# A nanobody against a Eubacteriales cupin domain protein

The starting design was a 121-residue nanobody (VHH) that met its target, a cupin domain protein from Eubacteriales, with all three CDRs and part of its framework. All structures and binding effects described here were computed, not measured.

Target sequence: MNLNNNDIIKVANIDNIDEGKEIIAMNKKFKTICFVFDVGKGLPNHTHNGYASVLVYDGSVSLEFVNGEKYELNKGDFMPFDARIEHNVIARSKSKVLVTISESLAE

Starting design: QVQLVESGGGLVQAGGSLRLSCAASGFTFSIYPMWWYRQAPGKEREWVAAIGPRDGTTWYADSVKGRFTISRDNAKNTVYLQMNSLKPEDTAVYYCNVALISEDYDIEEYWGQGTQVTVSA

Predicted structure:
Amino acid sequence: MNLNNNDIIKVANIDNIDEGKEIIAMNKKFKTICFVFDVGKGLPNHTHNGYASVLVYDGSVSLEFVNGEKYELNKGDFMPFDARIEHNVIARSKSKVLVTISESLAE
Amino acid sequence: QVQLVESGGGLVQAGGSLRLSCAASGFTFSIYPMWWYRQAPGKEREWVAAIGPRDGTTWYADSVKGRFTISRDNAKNTVYLQMNSLKPEDTAVYYCNVALISEDYDIEEYWGQGTQVTVSA
């Protein structure tokens, strides 16, 4: 199935990720990325043609959507959302977050 | 190409004020958050303030909260940093910053060349 064999299928220990970003899962259906954000850093406004989730592994972030909805997320919070709606993520403190993105579900 | 050009730095007495500008081009300015950072001699670059897209929700580092104000003018593709009640410890090169994201979630950060702010005792 995977012509390039770029899938990531191995144990990741999030405690060992201390800076930058690391792709911890990748396959044909979804990708999970661990980001370490210093205060004020984050993901700029963007869209993804599918669904996503944010898990705050450590720290705190704001998740803001273009329609004005804003969510304050703290350690342990999990937020699934429709990533087709333009959004950003901004760290309120040094944070470690897991972002999963997936393909859009067809109707 | 993305370009960020800071201006407005200078020498100022403690307690004084300065307004920095960052002119942006090469991307759709209004939909991206913008950041100010600073770097003092011998120190790592540190975040100062951020402003969200469009309606401009703002965030500040504790060390500048209440003294600095970030703002944006989307019609002029410009972000500002109003710095009041300046202290010698605010002496640094100030940078504006934007991050563009690819469909593969690669983040490409762009920085201006910086503008020097010097606050004398």

Numbering is sequential along each chain, with no antibody scheme applied.

In CDR3, Tyr105 lay among target Ile33, Leu43, His46, His48 and Ile101, while binder Asp106 and Glu109 formed salt bridges with target Lys21 and Lys41, respectively. Binder Trp35, Tyr37 and Trp47 covered target Val39 to Lys41, and CDR1 and CDR3 converged on target Pro44. CDR2 reached target Asn45, Glu86 and Ile90. Each new design was made from, and compared with, the best so far, called the working design.

## Design 1: p.Asn97Pro and p.Leu100Phe

In CDR3, Asn97 had only grazed target Lys41, and Leu100 target Pro44. With proline and phenylalanine in their places, the nanobody was predicted to bind more tightly, and both edits were kept. Pro97 made no lasting target contact, and Phe100 stayed marginal. Binder Ile31 gained a backbone hydrogen bond to target Asn45, while binder Pro33 and Pro53 lost their packing against target Pro44 and Asn45. The benefit may have come from loop shape, and neither edit could be credited alone.

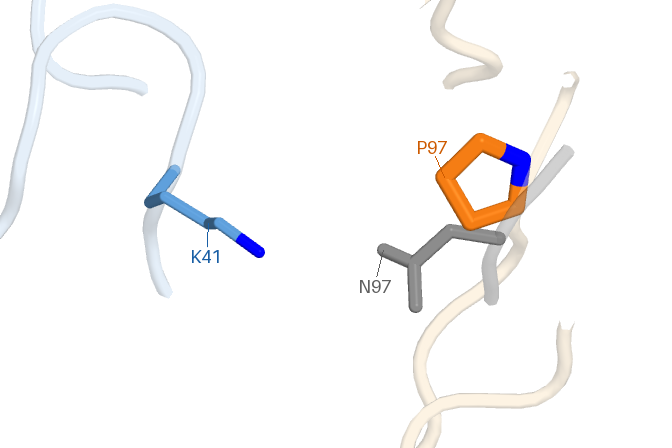
The p.Asn97Pro edit near target Lys41, with the old side chain gray, the new one orange and the target blue. Dashes in these pictures mark polar contacts in a single prediction; only those that persist from model to model count as bonds in the text.

## Design 2: p.Trp59Tyr

Tyrosine replaced CDR2 Trp59, which had rested against target Ile90 and Arg92. The calculation disfavored the edit, and tryptophan stayed. The complex could not be modelled reliably, but the smaller ring may have covered these side chains less well.

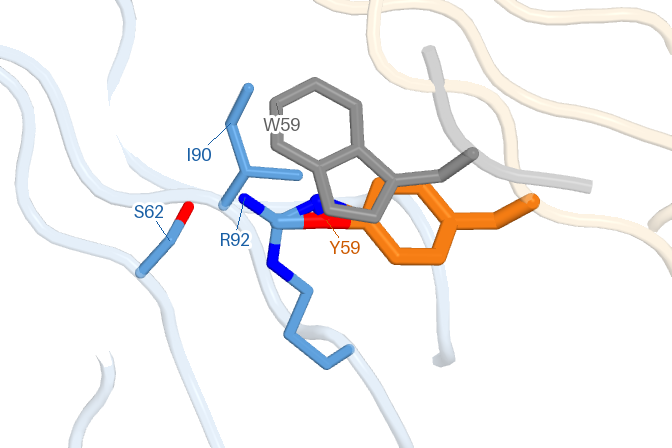
The p.Trp59Tyr edit with target Ser62, Ile90 and Arg92.

## Design 3: p.Trp59Thr and p.Ile107Gln

Binder Trp59, against target Ile90 and Arg92, became threonine, and CDR3 Ile107, then against target Phe37, became glutamine. This design was expected to be a much weaker binder and was dropped. Its placement was uncertain. Losing two hydrophobic contacts was a plausible cause, though their shares could not be separated.

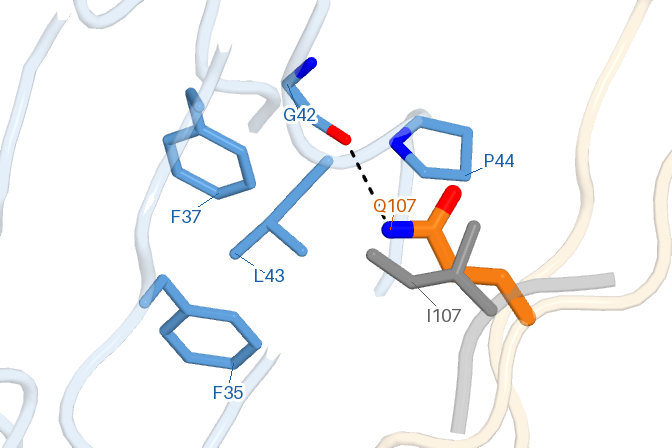
The p.Ile107Gln edit near target Phe35, Phe37, Leu43 and Pro44.

## Design 4: p.Tyr105Arg

Arginine replaced binder Tyr105, which had touched target Ile33, Phe35, Leu43 and Ile101, hydrogen-bonded to target His46 and, through its backbone, to target Lys21. The modelled interface deteriorated sharply, so tyrosine remained. No dependable pose emerged. A flexible, charged side chain probably suited this largely hydrophobic pocket poorly.

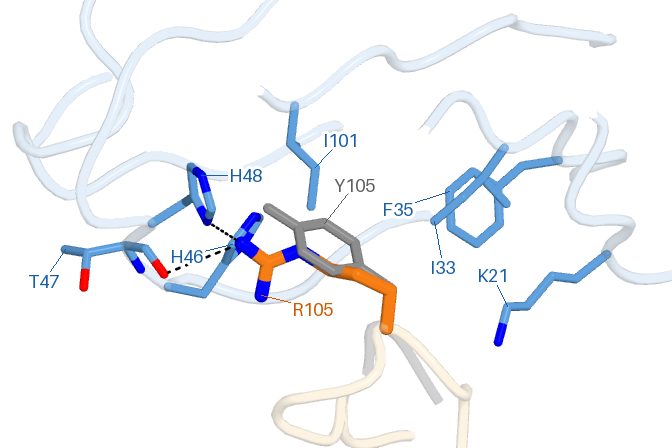
The p.Tyr105Arg edit among target Lys21, Ile33, Phe35, His46 and Ile101.

## Design 5: p.Pro53Val and p.Ile107Ser

CDR2 Pro53 had skimmed target Asn45, Glu64 and Asn88, and binder Ile107 had leaned on target Phe37. Their replacement by valine and serine was strongly disfavored by the calculation and was not kept. The new contacts could not be established. Lost rigidity in CDR2, lost packing in CDR3, or both may have contributed.

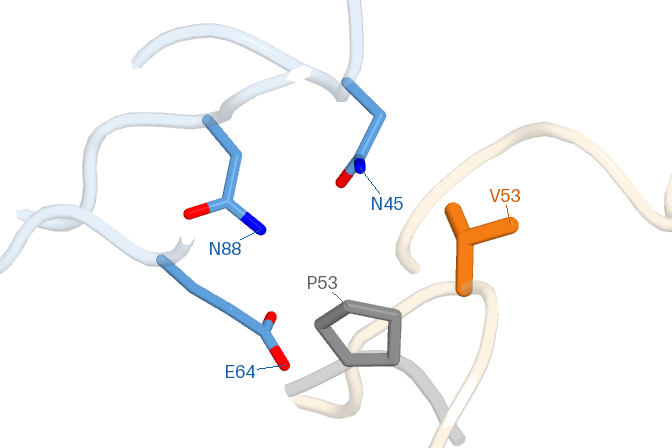
The p.Pro53Val edit beside target Asn45, Glu64 and Asn88.

## Design 6: p.Pro33Ser and p.Ile101Leu

Serine replaced CDR1 Pro33, then touching target Ile90, and leucine replaced CDR3 Ile101, which had lain across target Leu43, Pro44 and His46. The pair was predicted to bind more weakly and was set aside. Without a trustworthy pose, the contacts offered no explanation.

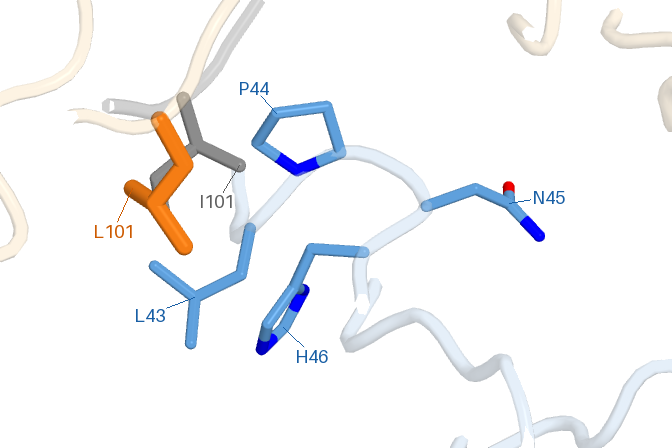
The binder's p.Ile101Leu edit along target Leu43 to His46.

## Design 7: p.Pro33Leu

Binder Pro33, still against target Ile90, became leucine. The modelled interface improved, and Leu33 joined the working design. It reached target Asn88; elsewhere, binder Asp104 gained a salt bridge with target Lys31, and binder Trp35 lost its packing against target Gly40. A moderately longer aliphatic side chain probably filled the space better.

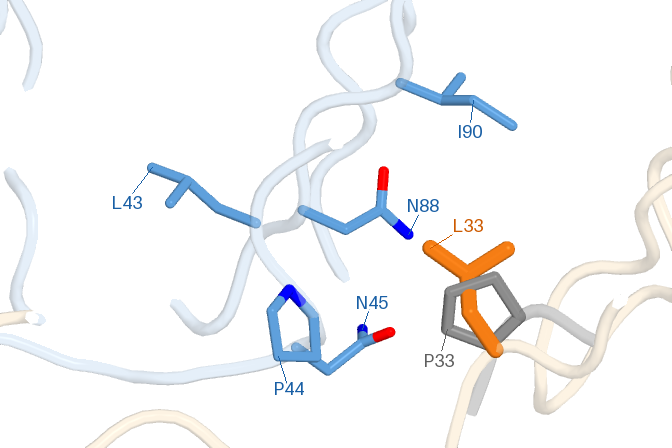
The p.Pro33Leu edit with target Pro44, Asn45, Asn88 and Ile90.

## Design 8: p.Ile107Met

Methionine replaced binder Ile107, which by now sat against target Leu43. A weaker binder was expected, and isoleucine was retained. Met107 touched both target Leu43 and Pro44, so the contacts did not explain the decline. Ordering a more flexible side chain may have carried a cost.

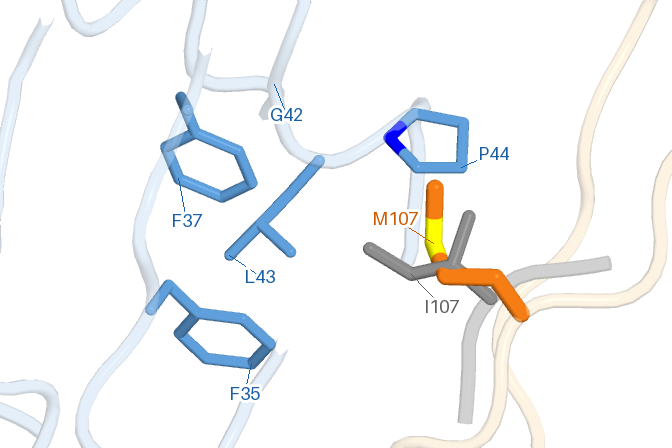
The p.Ile107Met edit near target Phe37, Leu43 and Pro44.

## Design 9: p.Ile101His and p.Asp106Tyr

Binder Ile101 had contacted target Leu43, Pro44 and His46, and binder Asp106 had paired with target Lys21. With histidine and tyrosine there, the design was predicted to bind far more weakly and was discarded. It could not be placed with confidence. Tyrosine removed the charge needed for the salt bridge, and histidine added polarity at a packing site; either could have mattered.

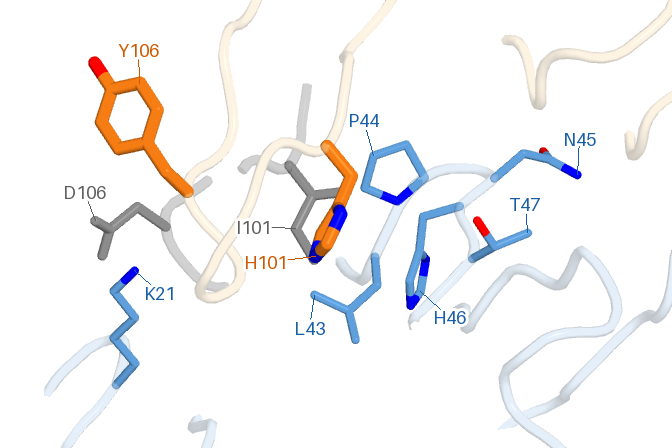
The p.Ile101His and p.Asp106Tyr edits with target Lys21, Leu43, Pro44 and His46.

## Design 10: p.Leu33Phe

Phenylalanine replaced binder Leu33, which had rested on target Asn88. The calculation strongly disfavored it, and leucine stayed. Yet Phe33 touched target Gly42, Leu43, Pro44 and Ile90, and binder Trp35 and Trp59 gained contacts with target Lys41 and Arg92, respectively. These gains did not account for the result; the rigid ring, which no longer met target Asn88, may have been too bulky to fit without strain.

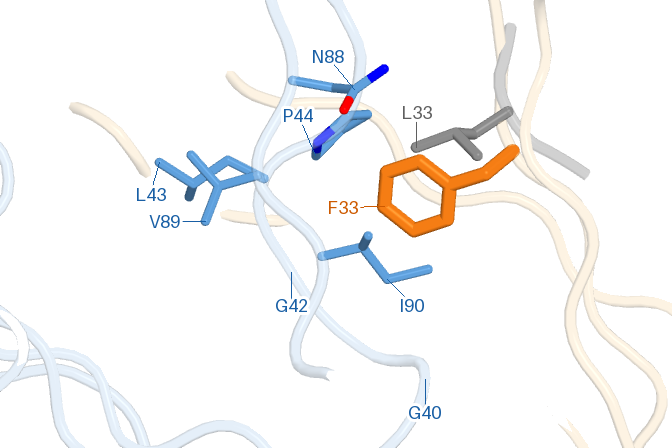
The p.Leu33Phe edit among target Gly42, Leu43, Pro44, Asn88 and Ile90.

## Design 11: p.Pro53Ser

Binder Pro53, at this stage lying against target Asn45, became serine. The modelled interface deteriorated, and the edit was dropped. Ser53 hydrogen-bonded to the same asparagine, which apparently did not make up for proline's packing or its restraint on the loop.

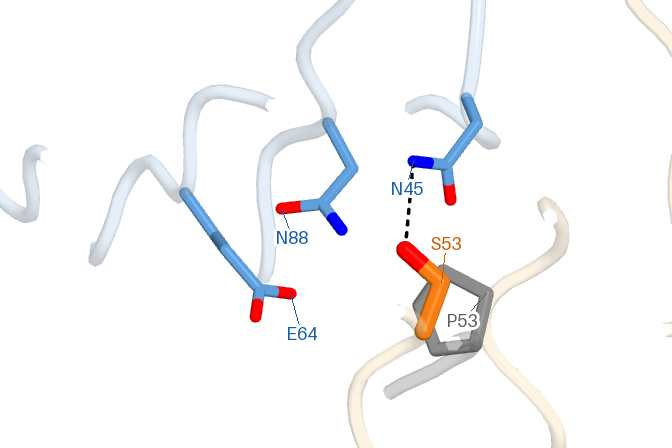
The p.Pro53Ser edit beside target Asn45, Glu64 and Asn88.

## Design 12: p.Tyr105Ile

Isoleucine replaced binder Tyr105 in the pocket formed by target Ile33, Phe35, Leu43, His46 and Ile101. Weaker binding was predicted, leaving the working design unchanged. Ile105 kept the backbone hydrogen bond to target Lys21 and much of the hydrophobic contact, but lost target Leu43 and His46, including the hydrogen bond to the histidine. The pocket seemed to reward tyrosine's reach and hydroxyl as well as its nonpolar surface.

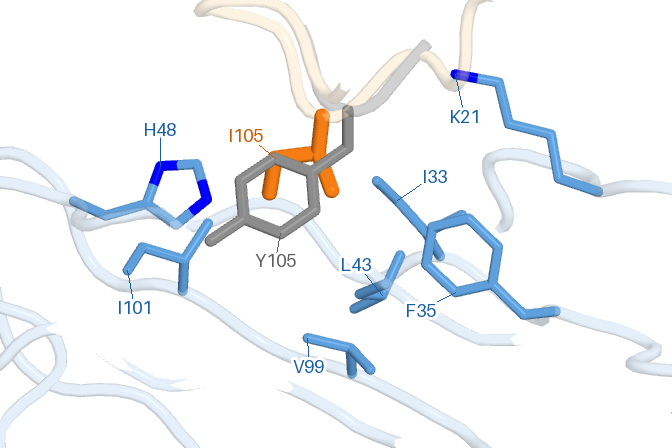
The p.Tyr105Ile edit with target Lys21, Ile33, Phe35, Leu43 and Ile101.

## Design 13: p.Arg54Tyr

CDR2 Arg54 had touched target Val66 and formed a salt bridge with target Glu86. The tyrosine version was expected to be a stronger binder and became the working design. Tyr54 spread over target Glu64, Phe65, Val66 and Glu86 and hydrogen-bonded to target Asn45, while binder Ile107 gained contact with target Pro44. Broad ring packing and the new bond probably outweighed the lost ion pair.

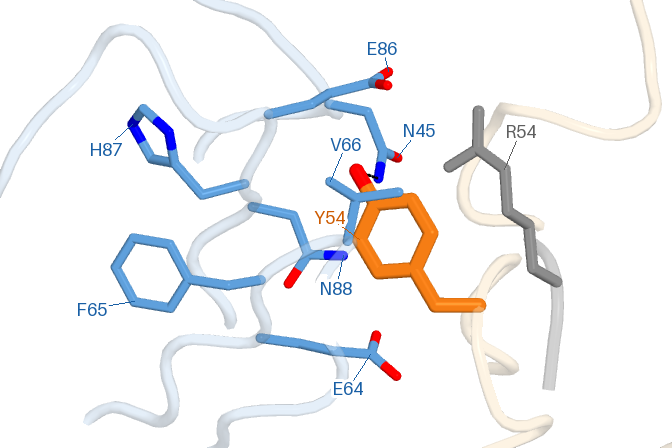
The p.Arg54Tyr edit with target Asn45, Glu64, Phe65, Val66 and Glu86.

## Design 14: p.Leu33Lys and p.Phe100Ile

Binder Leu33 had touched target Asn88 and Ile90, with a backbone hydrogen bond to target Asn45, whereas binder Phe100 had only brushed target Pro44. With lysine and isoleucine substituted, the modelled interface deteriorated greatly, and neither was kept. The pose was unresolved. A charge beside target Ile90 may have been costly, but an effect of binder Ile100 on CDR3 was also possible.

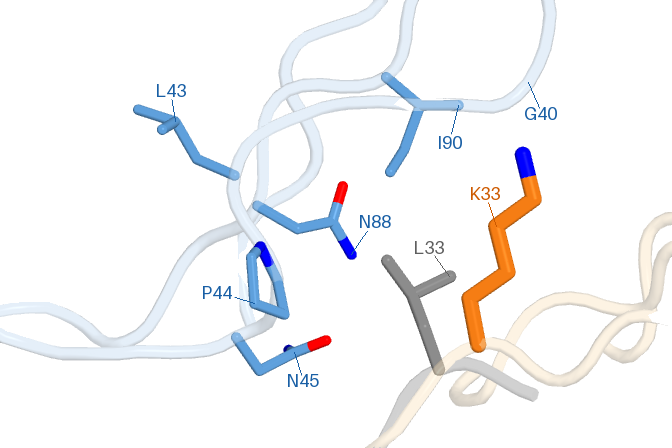
The p.Leu33Lys edit near target Pro44, Asn45, Asn88 and Ile90.

## Design 15: p.Ile107Ser

Binder Ile107, now against target Pro44, became serine, this time as the only edit. The design was predicted to bind more weakly and was passed over. Ser107 hardly reached that proline, and binder Tyr54 lost contact with target Glu86. The small polar side chain likely left this nonpolar patch underfilled.

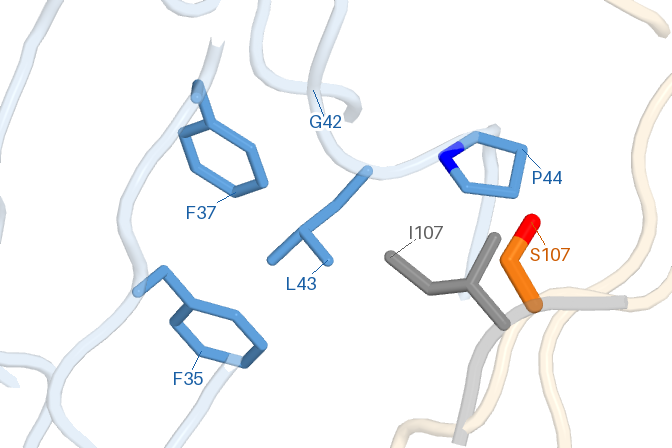
The p.Ile107Ser edit near target Phe37, Leu43 and Pro44.

## Design 16: p.Gly52Asn

Asparagine replaced CDR2 Gly52, which had made only glancing contact with target Glu64. The edit was disfavored by the calculation, so glycine remained. Asn52 hydrogen-bonded to target Glu64 and Asn88, the binder Ile31 backbone bonded to target Asn45, and binder Tyr54 reached target His87. However, binder Thr57 lost its hydrogen bond to target Glu64, and binder Leu33 and Pro53 lost their packing against target Asn88 and Asn45. The added side chain seemed to displace interactions worth more than those it brought.

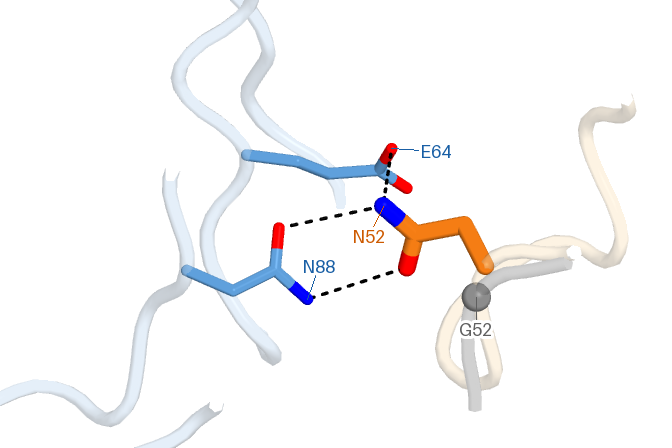
The p.Gly52Asn edit with target Glu64 and Asn88.

## Design 17: p.Tyr32Glu and p.Pro97Asn

CDR1 Tyr32, just within reach of target Asn45, became glutamate, and binder Pro97, with no persistent target contact, reverted to asparagine. The calculation favored the pair, and both were carried forward. Neither position engaged the target more than before. Instead, binder Tyr37 hydrogen-bonded to target Lys41, binder Leu33 met target Pro44, and the backbone bond to target Asn45 passed from binder Leu33 to Ile31. Binder Pro53 and Tyr54 lost packing against target Asn45 and Glu86, respectively. The gain was probably indirect and could not be assigned to either edit.

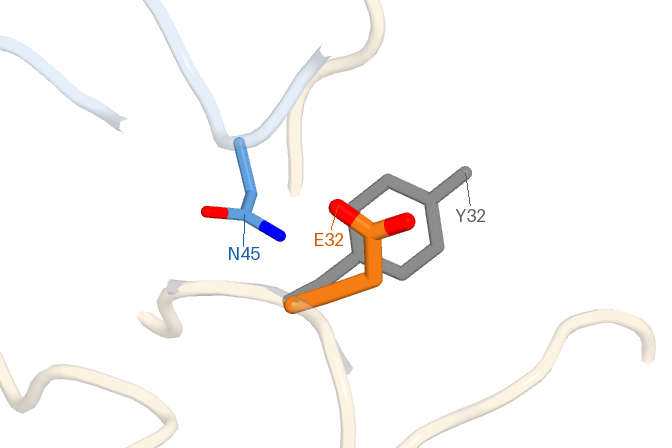
The p.Tyr32Glu edit beside target Asn45.

## The resulting design: p.Tyr32Glu, p.Pro33Leu, p.Arg54Tyr and p.Leu100Phe

Design 17 was the best overall. Its interface was modelled with confidence, and it was predicted to bind far more tightly than the starting design.

Final design: QVQLVESGGGLVQAGGSLRLSCAASGFTFSIELMWWYRQAPGKEREWVAAIGPYDGTTWYADSVKGRFTISRDNAKNTVYLQMNSLKPEDTAVYYCNVAFISEDYDIEEYWGQGTQVTVSA

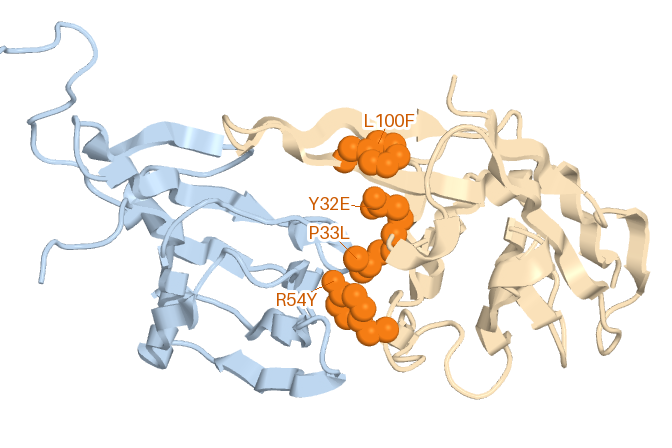
The whole final complex, with the target pale blue, the binder pale orange and side chains that differ from the start as orange spheres.

## What this target wants from a binder

The predictions favored aromatic residues at three binder positions: Tyr105 in the pocket beside target His46, Tyr54 over target Glu64 to Val66, and Trp59 against target Ile90. Around target Pro44, they favored medium-sized, branched hydrophobic side chains, namely binder Leu33 and Ile107. Binder Ile101 fitted that pattern but was only edited in pairs. In CDR2, Gly52 and Pro53 were preferred to polar replacements.

The final model also retained salt bridges from binder Asp104, Asp106 and Glu109 to target Lys31, Lys21 and Lys41, respectively, and the cover that binder Trp35, Tyr37 and Trp47 gave target Val39 to Lys41. None of these was tested alone.

The calculation disfavored arginine or isoleucine at binder position 105, a smaller residue at 59, phenylalanine at 33, and serine or methionine at 107. Extra contacts were an unreliable guide, since several designs gained packing or hydrogen bonds and were still predicted to bind more weakly.